# Side-chain changes in a minibinder designed against a DsrE family protein

Target, a DsrE family protein from Bacteroidota: MKKYIFSACLLFLAPIFVSAQETDYKVVFDLTSHDTSDYKAVIRWVNEIKKANPAAQVEVVLYGASLDMITKGKASTEGAVMKILGDKSAAFKVCAVAMQNHNIDKSQLIPGVEIVPDGIYEIVTKQHQGWAYIKAVR

Starting design, an 86-residue minibinder: MDEELRREIEELAREYGINPSRVMLFRYEDELWVVLKTNDEEFIRKLLEILKKHPGEKGKAPIGKSPDGIIFIYKTKDGELIVRIR

Folding the sequences together gives this model.
């Protein structure tokens, strides 16, 4: 005769639902500005996104006039970028074409910055992969 | 492998008066990319010869000119050599 009929079944019904917050939250920022206020805004948004959703994937693509943000000794935001890279809170990806046009070589980049062949192509590719796009302006 | 390739490319750049630090060699999505700014056709031909000699390299190296002088050269995972001219 079975004596333990119902106690254990209720404990099996505790799957943890992932919240309605986006578990596949993926965002790519398009940054071309030479304005440090735009760099500070991107840093703030990365931190806010990761605070609200630690599983979020965040990428910042830098081209045009924005290379100071990820070049050693160029912007007041360098320490914050280094912290984000050290924490792996976001990827910073710089356009090789933009580097060529501004005479920046790999040794001048903040350690951990990644190089992509073409910033526009990277952004288009990310959008095809389901990433949300944000033009990074204040 | 990539380091020996880098040395060959840098040596070629010096031979042609091109600053070696301006020749970017890196991997992107498991493909090898070479990015440089030049219109020197002989340098480009010699660079393609170097790239063809490395293991896994296949395919043709089309010749073309970029209006900006920026040339993308990469090798696919299947070993095909593709030259992309912007």
């Amino acid at each position: 005769m079975k004596k333990y009929i119902f106690s254990a079944c209720l404990l099996f019904l505790a799957p943890i639902f992932v919240s309605a917050q986006e578990t596949d939250y993926k965002v790519v920022f398009d940054l071309t500005s030479h304005d440090t206020s735009d760099y500070k805004a991107v840093i703030r948004w990365v931190n806010e996104i990761k605070k609200a959703n630690p599983a979020a994937q965040v990428e910042v693509v830098l081209y045009g006039a924005s290379l100071d943000m990820i070049t050693k000794g160029k912007a007041s935001t360098e320490g914050a970028v280094m912290k984000i890279l050290g924490d792996k809170s976001a990827a910073f990806k710089v356009c090789a074409v933009a580097m060529q046009n501004h005479n920046i070589d790999k040794s001048q980049l903040i350690p951990g910055v990644e190089i992509v062949p073409d910033g526009i192509y990277e952004i288009v590719t990310k959008q095809h992969q389901g990433w949300a796009y944000i033009k990074a302006v204040r | 492998m990539d380091e020996e390739l880098r040395r060959e490319i840098e040596e070629l750049a010096r031979e042609y008066g091109i600053n070696p630090s301006r020749v970017m060699l890196f991997r992107y999505e498991d493909e090898l990319w070479v990015v440089l700014k030049t219109n020197d056709e002989e340098f480009i031909r010699k660079l393609l010869e170097i790239l063809k000699k490395h293991p896994g390299e296949k395919g043709k190296a089309p010749i073309g000119k970029s209006p900006d002088g920026i040339i993308f050269i990469y090798k696919t995972k299947d070993g095909e050599l593709i030259v992309r001219i912007r």

The site comprised the target's helical residues A96, V97, M99, Q100 and E122 and the stretch from I115 to P117. The starting binder faced it mainly with M24, F26 and Y28 of its first strand and W33 and V35 of its second. All structures were modelled, and the effects on binding were predicted from them rather than measured.

## 1. F26S+F72A

The first mutant, F26S+F72A, tended to worsen predicted binding. Binder F26 had lain against target A96, I115, V116 and P117, and F72, in the fourth strand, against V97. The mutant could not be placed reliably on the target. Shrinking both aromatic residues probably removed too much nonpolar surface, although their separate costs were unknown. The starting design remained the current lead.

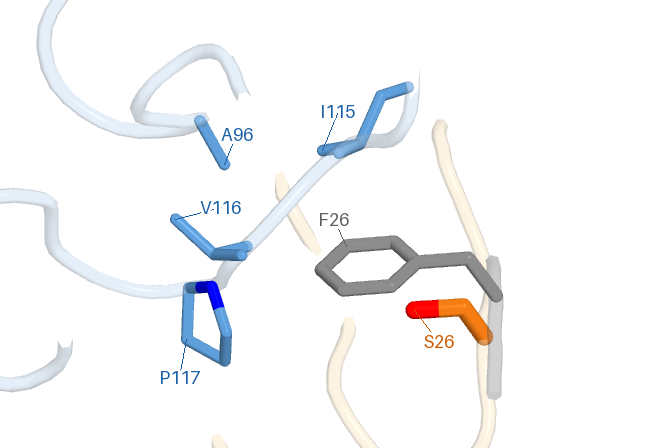
F26S, laid onto the earlier design's pose, with the old side chain in gray, the new one in orange and target A96, I115, V116 and P117 in blue. These views use one predicted model apiece and draw its polar contacts as dashes; some don't hold up in repeat predictions, and the text doesn't count them.

## 2. F26E+V35R

For F26E+V35R, predicted binding deteriorated sharply relative to the current lead. Binder V35 had rested on target A96 and Q100, beside the patch covered by F26. No dependable bound arrangement emerged. Both changes put charges where hydrophobic side chains had met the target, and the cost of stripping water from them was a plausible cause. Neither was kept.

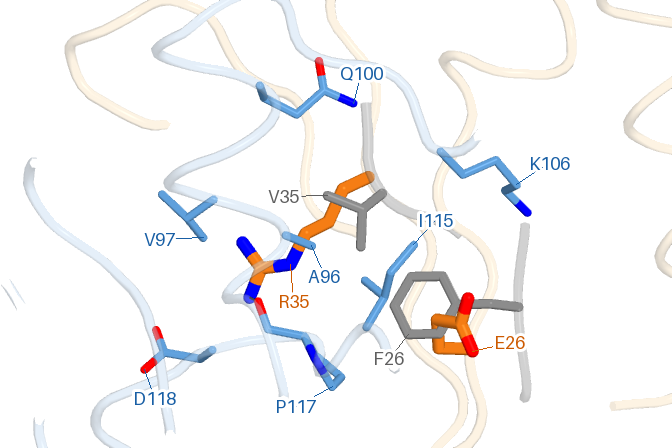
F26E+V35R, with target residues including A96, Q100, I115 and P117.

## 3. F26L+E29M

The binder was changed by F26L+E29M, and a gain in binding was predicted. L26 retained contact with target I115 and P117, though not A96 or V116. Binder E29, in a loop, had sat near the like-charged target E122, whereas M29 lay against T125. Binder Y28 also reached target Y121, and V35 reached P117. Relief of charge repulsion and a better nonpolar fit could each have contributed. This mutant became the current lead.

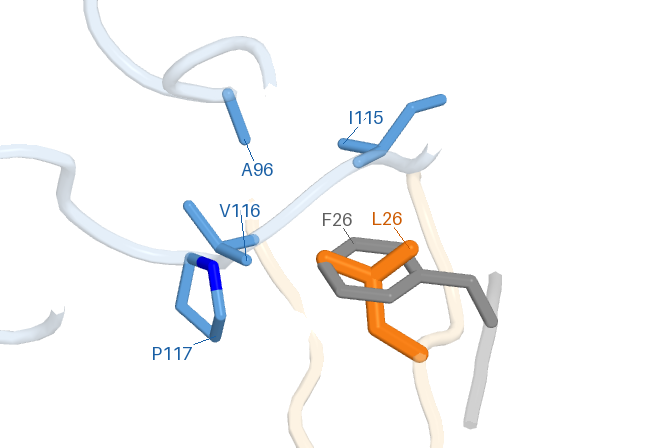
F26L, with target A96, I115, V116 and P117.

## 4. I82F

The next mutant, I82F, tended to leave predicted binding about where it was. Neither isoleucine nor phenylalanine at this binder loop position touched the target consistently, so the ring apparently had nothing to engage in this pose. The change was not adopted.

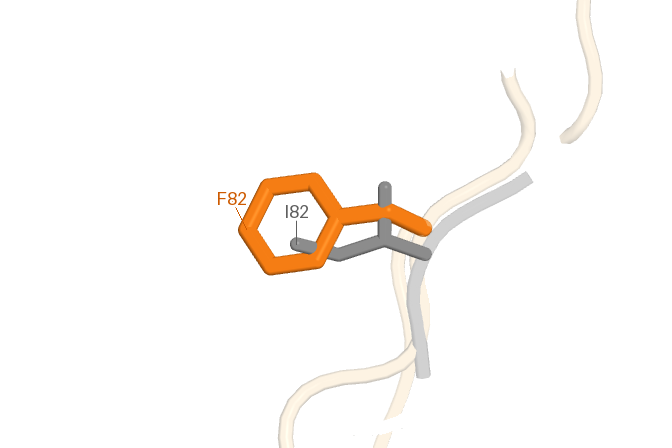
I82F, with no target residue close enough to be drawn.

## 5. V35T

With V35T, modelled binding fell below that of the current lead. Binder V35 had contacted target A96 and P117. T35 kept A96, lost P117, and met Q100, to which its backbone formed a hydrogen bond. Threonine resembles valine in shape but has a hydroxyl in place of a methyl group, so the result suggested that nonpolar character mattered more here than the added bond. Valine was retained.

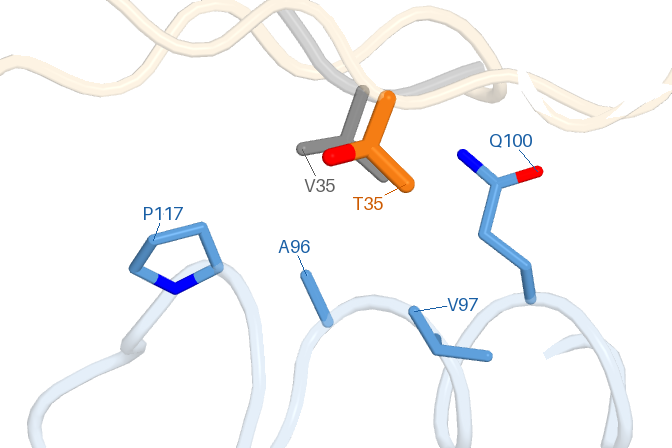
V35T, with target A96, V97, Q100 and P117.

## 6. M29L

Changing the binder by M29L had essentially no net effect on predicted binding. Leucine lay against target T125 as methionine had. This loop position appeared to accept either uncharged, hydrophobic side chain, and M29 stayed in the current lead.

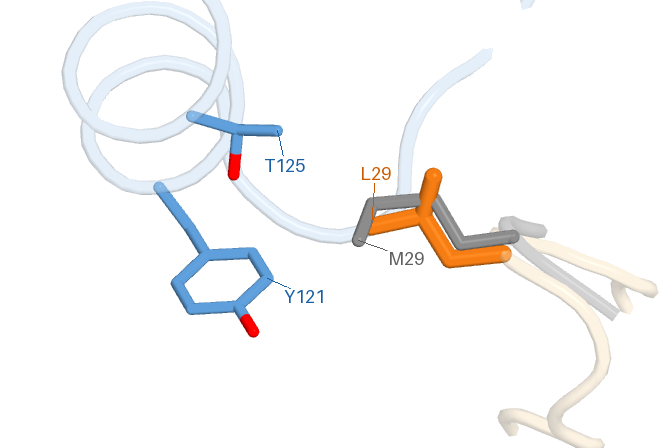
M29L, with target Y121 and T125.

## 7. L26D+R86K

The mutant L26D+R86K was predicted to bind much more weakly. Binder D26 lost the contacts that leucine had made with target I115 and P117, and a new contact between binder Y28 and target E122 did not compensate. At the binder's C-terminus, neither R86 nor K86 engaged the target persistently. A short, charged side chain facing a hydrophobic patch was the likelier cause, though it was not tested alone. Both changes were discarded.

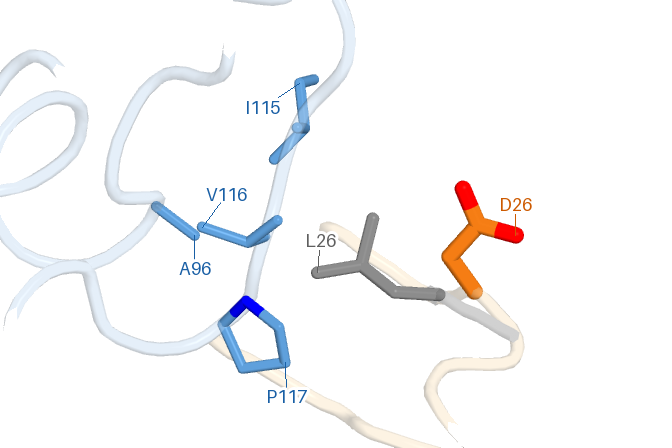
L26D, with target A96, I115, V116 and P117.

## 8. P62V

For P62V, predicted binding improved over the current lead. Neither residue at this position in the binder's third strand made lasting contact with the target. The pose shifted, however, and binder Y28 gained contact with target E122, V35 with V97, and R84 with I120. Valine suits a β-strand better than proline, which lacks a backbone NH, so the benefit may have come indirectly through the shape of the sheet. P62V was carried forward.

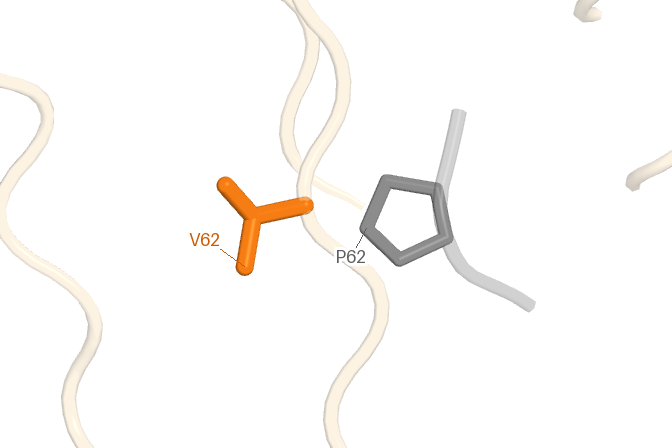
P62V, with the old binder laid onto the new pose and no target residue close enough to be drawn.

## 9. Y28F

The binder was next changed by Y28F, and a large loss of binding was predicted. Phenylalanine preserved the contacts of tyrosine with target V116, P117, Y121 and E122, but could not form its hydrogen bond to E122. Because the two residues differ only by a hydroxyl group, this bond was very likely an important part of the interface. Y28 was retained.

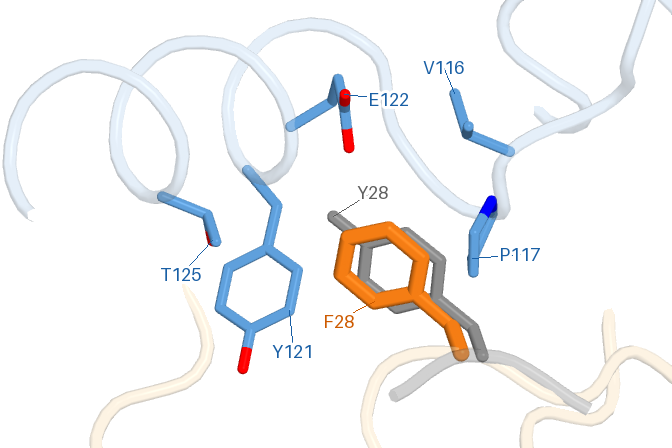
Y28F, with target V116, P117, Y121, E122 and T125.

## 10. A61V

The mutant A61V tended to weaken predicted binding. Position 61, in the binder's third strand, stayed clear of the target with either side chain. Binder R86 gained a salt bridge to target D118, but the contacts of V35 with V97 and of R84 with I120, both acquired with P62V, disappeared. The bulkier residue may have altered how the sheet sat on the target. The current lead was unchanged.

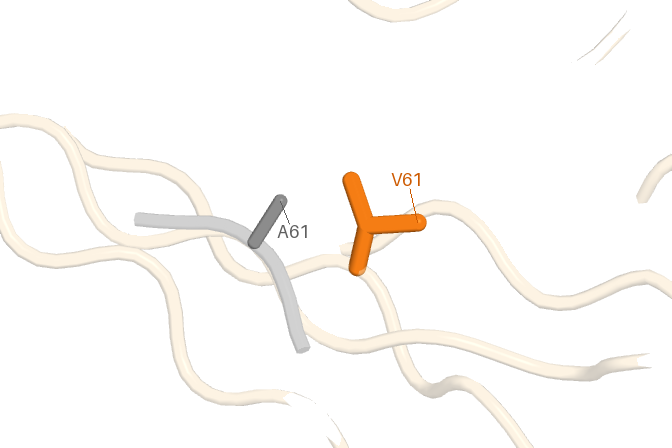
A61V, with the old binder laid onto the new pose and no target residue close enough to be drawn.

## 11. E31D

With E31D, computed binding declined relative to the current lead. Binder E31, in the second strand, had only grazed target Y121, and aspartate, one methylene shorter, made no regular contact. Reach may have mattered, but so faint a contact did not fully explain the decline. Glutamate was kept.

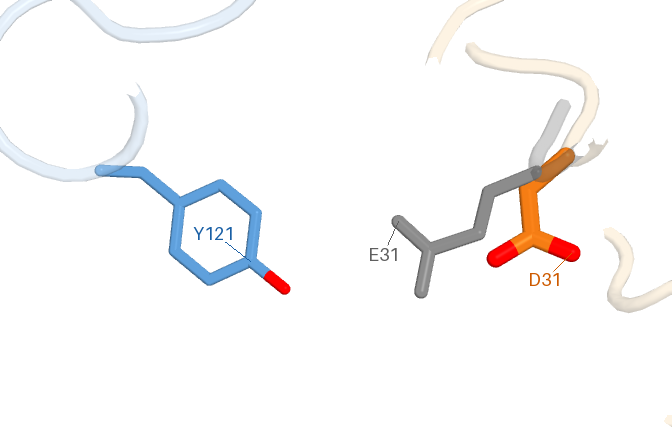
E31D, with target Y121.

## 12. L26M

Changing the binder by L26M impaired predicted binding. Methionine touched target V116 in addition to I115 and P117, while the hydrogen bond from binder K37 to target N101 was lost. Wider contact was therefore no advantage in itself, and the branched, less flexible leucine may have seated the strand better. L26 stayed.

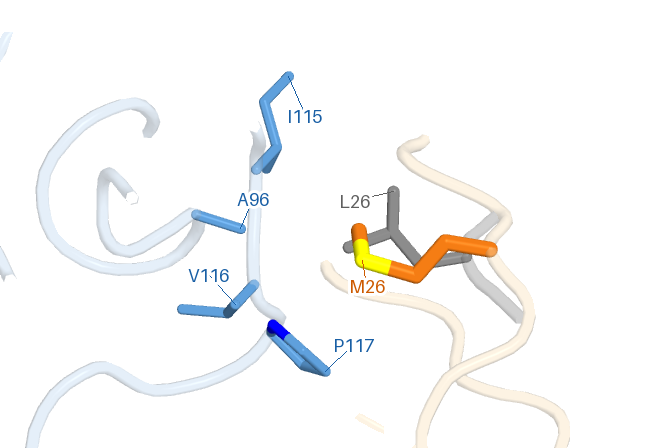
L26M, with target A96, I115, V116 and P117.

## 13. L81P+I82F

The mutant L81P+I82F tended to strengthen predicted binding. Binder position 81 remained away from the target, while I82, which by then lay against target Y121, gave way to a ring that did the same. New hydrogen bonds joined binder Y28 to target T125, the V35 backbone to Q100, and K37 to the Q100 backbone. The bond from K37 to N101 and the contact of R84 with I120 were lost.

Proline may have stiffened the loop, and phenylalanine may have suited the aromatic Y121. I82F alone had been about neutral, but that was before the pose shifted, so neither change could be given the credit. The pair entered the current lead.

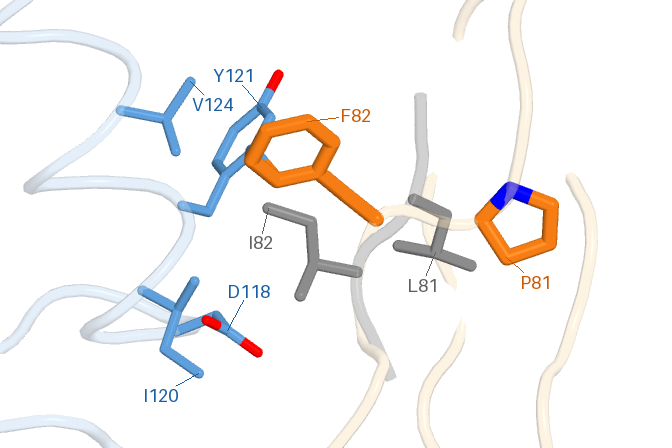
L81P+I82F, with target D118, I120, Y121 and V124.

## 14. Y28M

For Y28M, predicted binding dropped far below that of the current lead. Binder Y28 had covered target V116, P117, Y121 and E122 and formed hydrogen bonds to E122 and T125. With methionine, which offers neither the ring nor the hydroxyl, the position of the binder became uncertain. This was consistent with Y28 acting as an anchor, and the change was rejected.

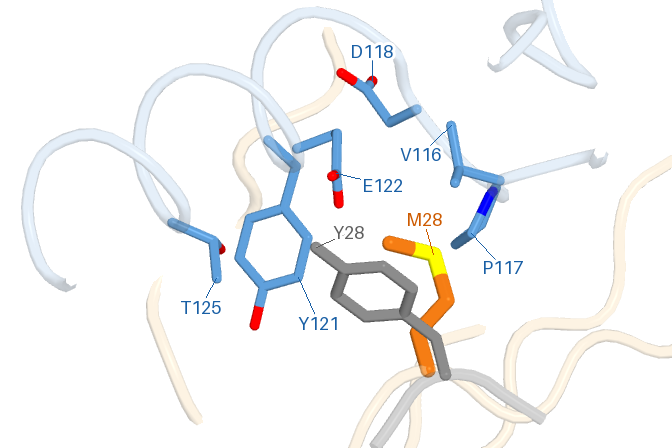
Y28M, laid onto the earlier design's pose, with target residues including P117, Y121, E122 and T125.

## 15. Y28W+V35D

The binder was changed by Y28W+V35D, and severe impairment of binding was predicted. No trustworthy complex was obtained. Tryptophan altered the size and hydrogen-bonding geometry of binder residue 28, while aspartate put a charge where V35 had met target A96 and V97. Either could have disrupted the interface, and neither was carried forward.

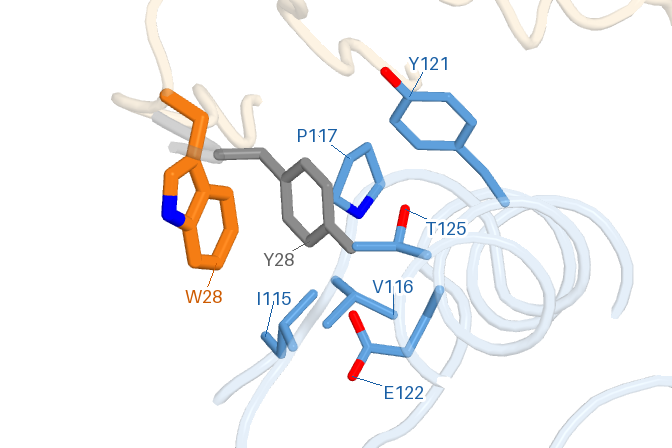
Y28W, laid onto the earlier design's pose, with target residues including P117, Y121, E122 and T125.

## 16. Y28W+L36I

The mutant Y28W+L36I tended to reduce predicted binding. Binder W28 contacted target V116, P117, Y121 and T125 and kept a hydrogen bond to E122, but not to T125. Position 36, in the second strand, only brushed Q100 with either residue. Binder E31 lost its hydrogen bond and contact with target Y121, and the V35 backbone lost its bond to Q100. New hydrogen bonds from binder S21 to target D105 and from K37 to N101, and a contact of I71 with Q100, did not make up the difference.

Tryptophan thus appeared to be a partial substitute for tyrosine, and the milder loss here suggested that V35D had added to the damage in the preceding mutant. The current lead was retained.

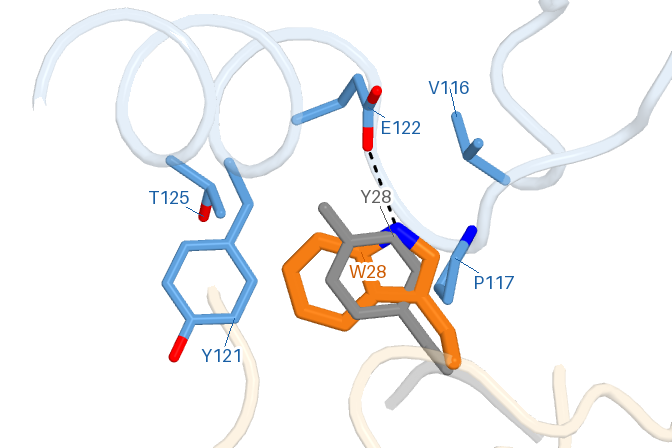
Y28W, with target V116, P117, Y121, E122 and T125.

## 17. E31I+I71Q

With E31I+I71Q, predicted binding deteriorated greatly. Binder E31 had lain against target Y121 and formed a hydrogen bond to it, whereas isoleucine scarcely reached it. In the fourth strand, I71 had skimmed target Q100 and N101, and Q71 skimmed V97 and N101. Binder K37 traded its bond to the Q100 backbone for one to N101, Y28 lost its bond to T125, and V35 lost contact with A96. Removing the polar link to Y121 was a plausible cause, but I71Q could also have contributed. Neither change was kept.

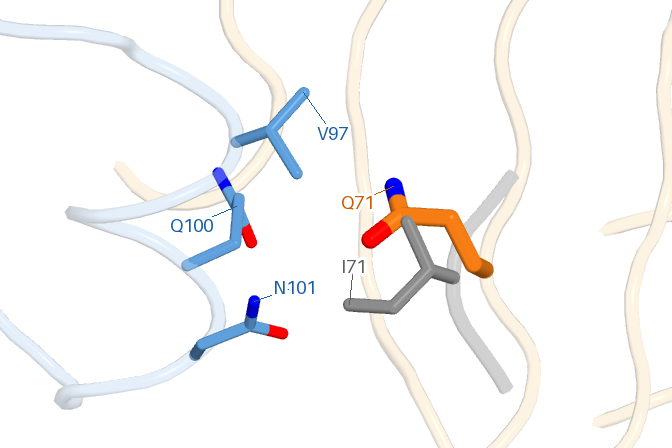
I71Q, with target V97, Q100 and N101.

## Final design and requirements of the site

The best design overall was mutant 13, which carried F26L+E29M+P62V+L81P+I82F. Its interface was modelled with confidence, and it was predicted to bind far better than the starting design.

Final sequence: MDEELRREIEELAREYGINPSRVMLLRYMDELWVVLKTNDEEFIRKLLEILKKHPGEKGKAVIGKSPDGIIFIYKTKDGEPFVRIR

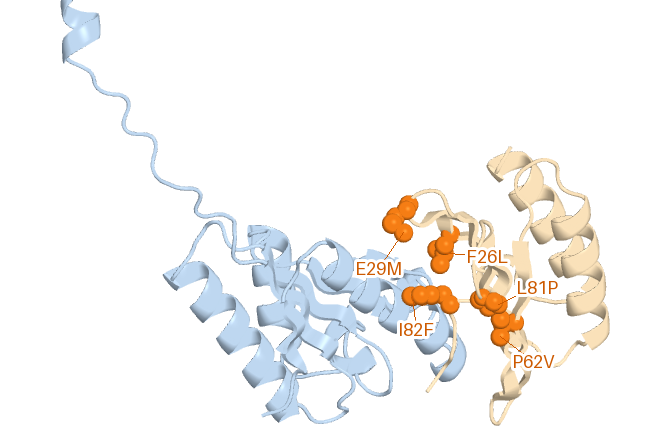
The whole final complex, with the target in pale blue, the binder in pale orange and the side chains that differ from the start as orange spheres.

The predictions favored a hydrophobic sheet face with well-placed hydrogen bonds around it. The clearest preference was for tyrosine at binder position 28, covering target V116, P117 and Y121 and bonding to E122 and T125. Leucine at 26 suited target I115 and P117 better than methionine, and valine at 35 suited the surface around A96 better than threonine. Glutamate was preferred at 31, facing target Y121, while methionine and leucine served about equally at 29.

Binder M24, W33 and I73 supplied further nonpolar contact, and R22 and K37 formed hydrogen bonds around target Q100 and N103, although none of these was varied. Away from the center, the predictions favored valine at 62, alanine at 61, and P81 together with F82 beside target Y121. They disfavored mutants with small polar or charged residues at 26 or 35, every tested replacement of Y28, and a shortened or nonpolar side chain at 31. An acidic residue at 29, near target E122, was probably also best avoided.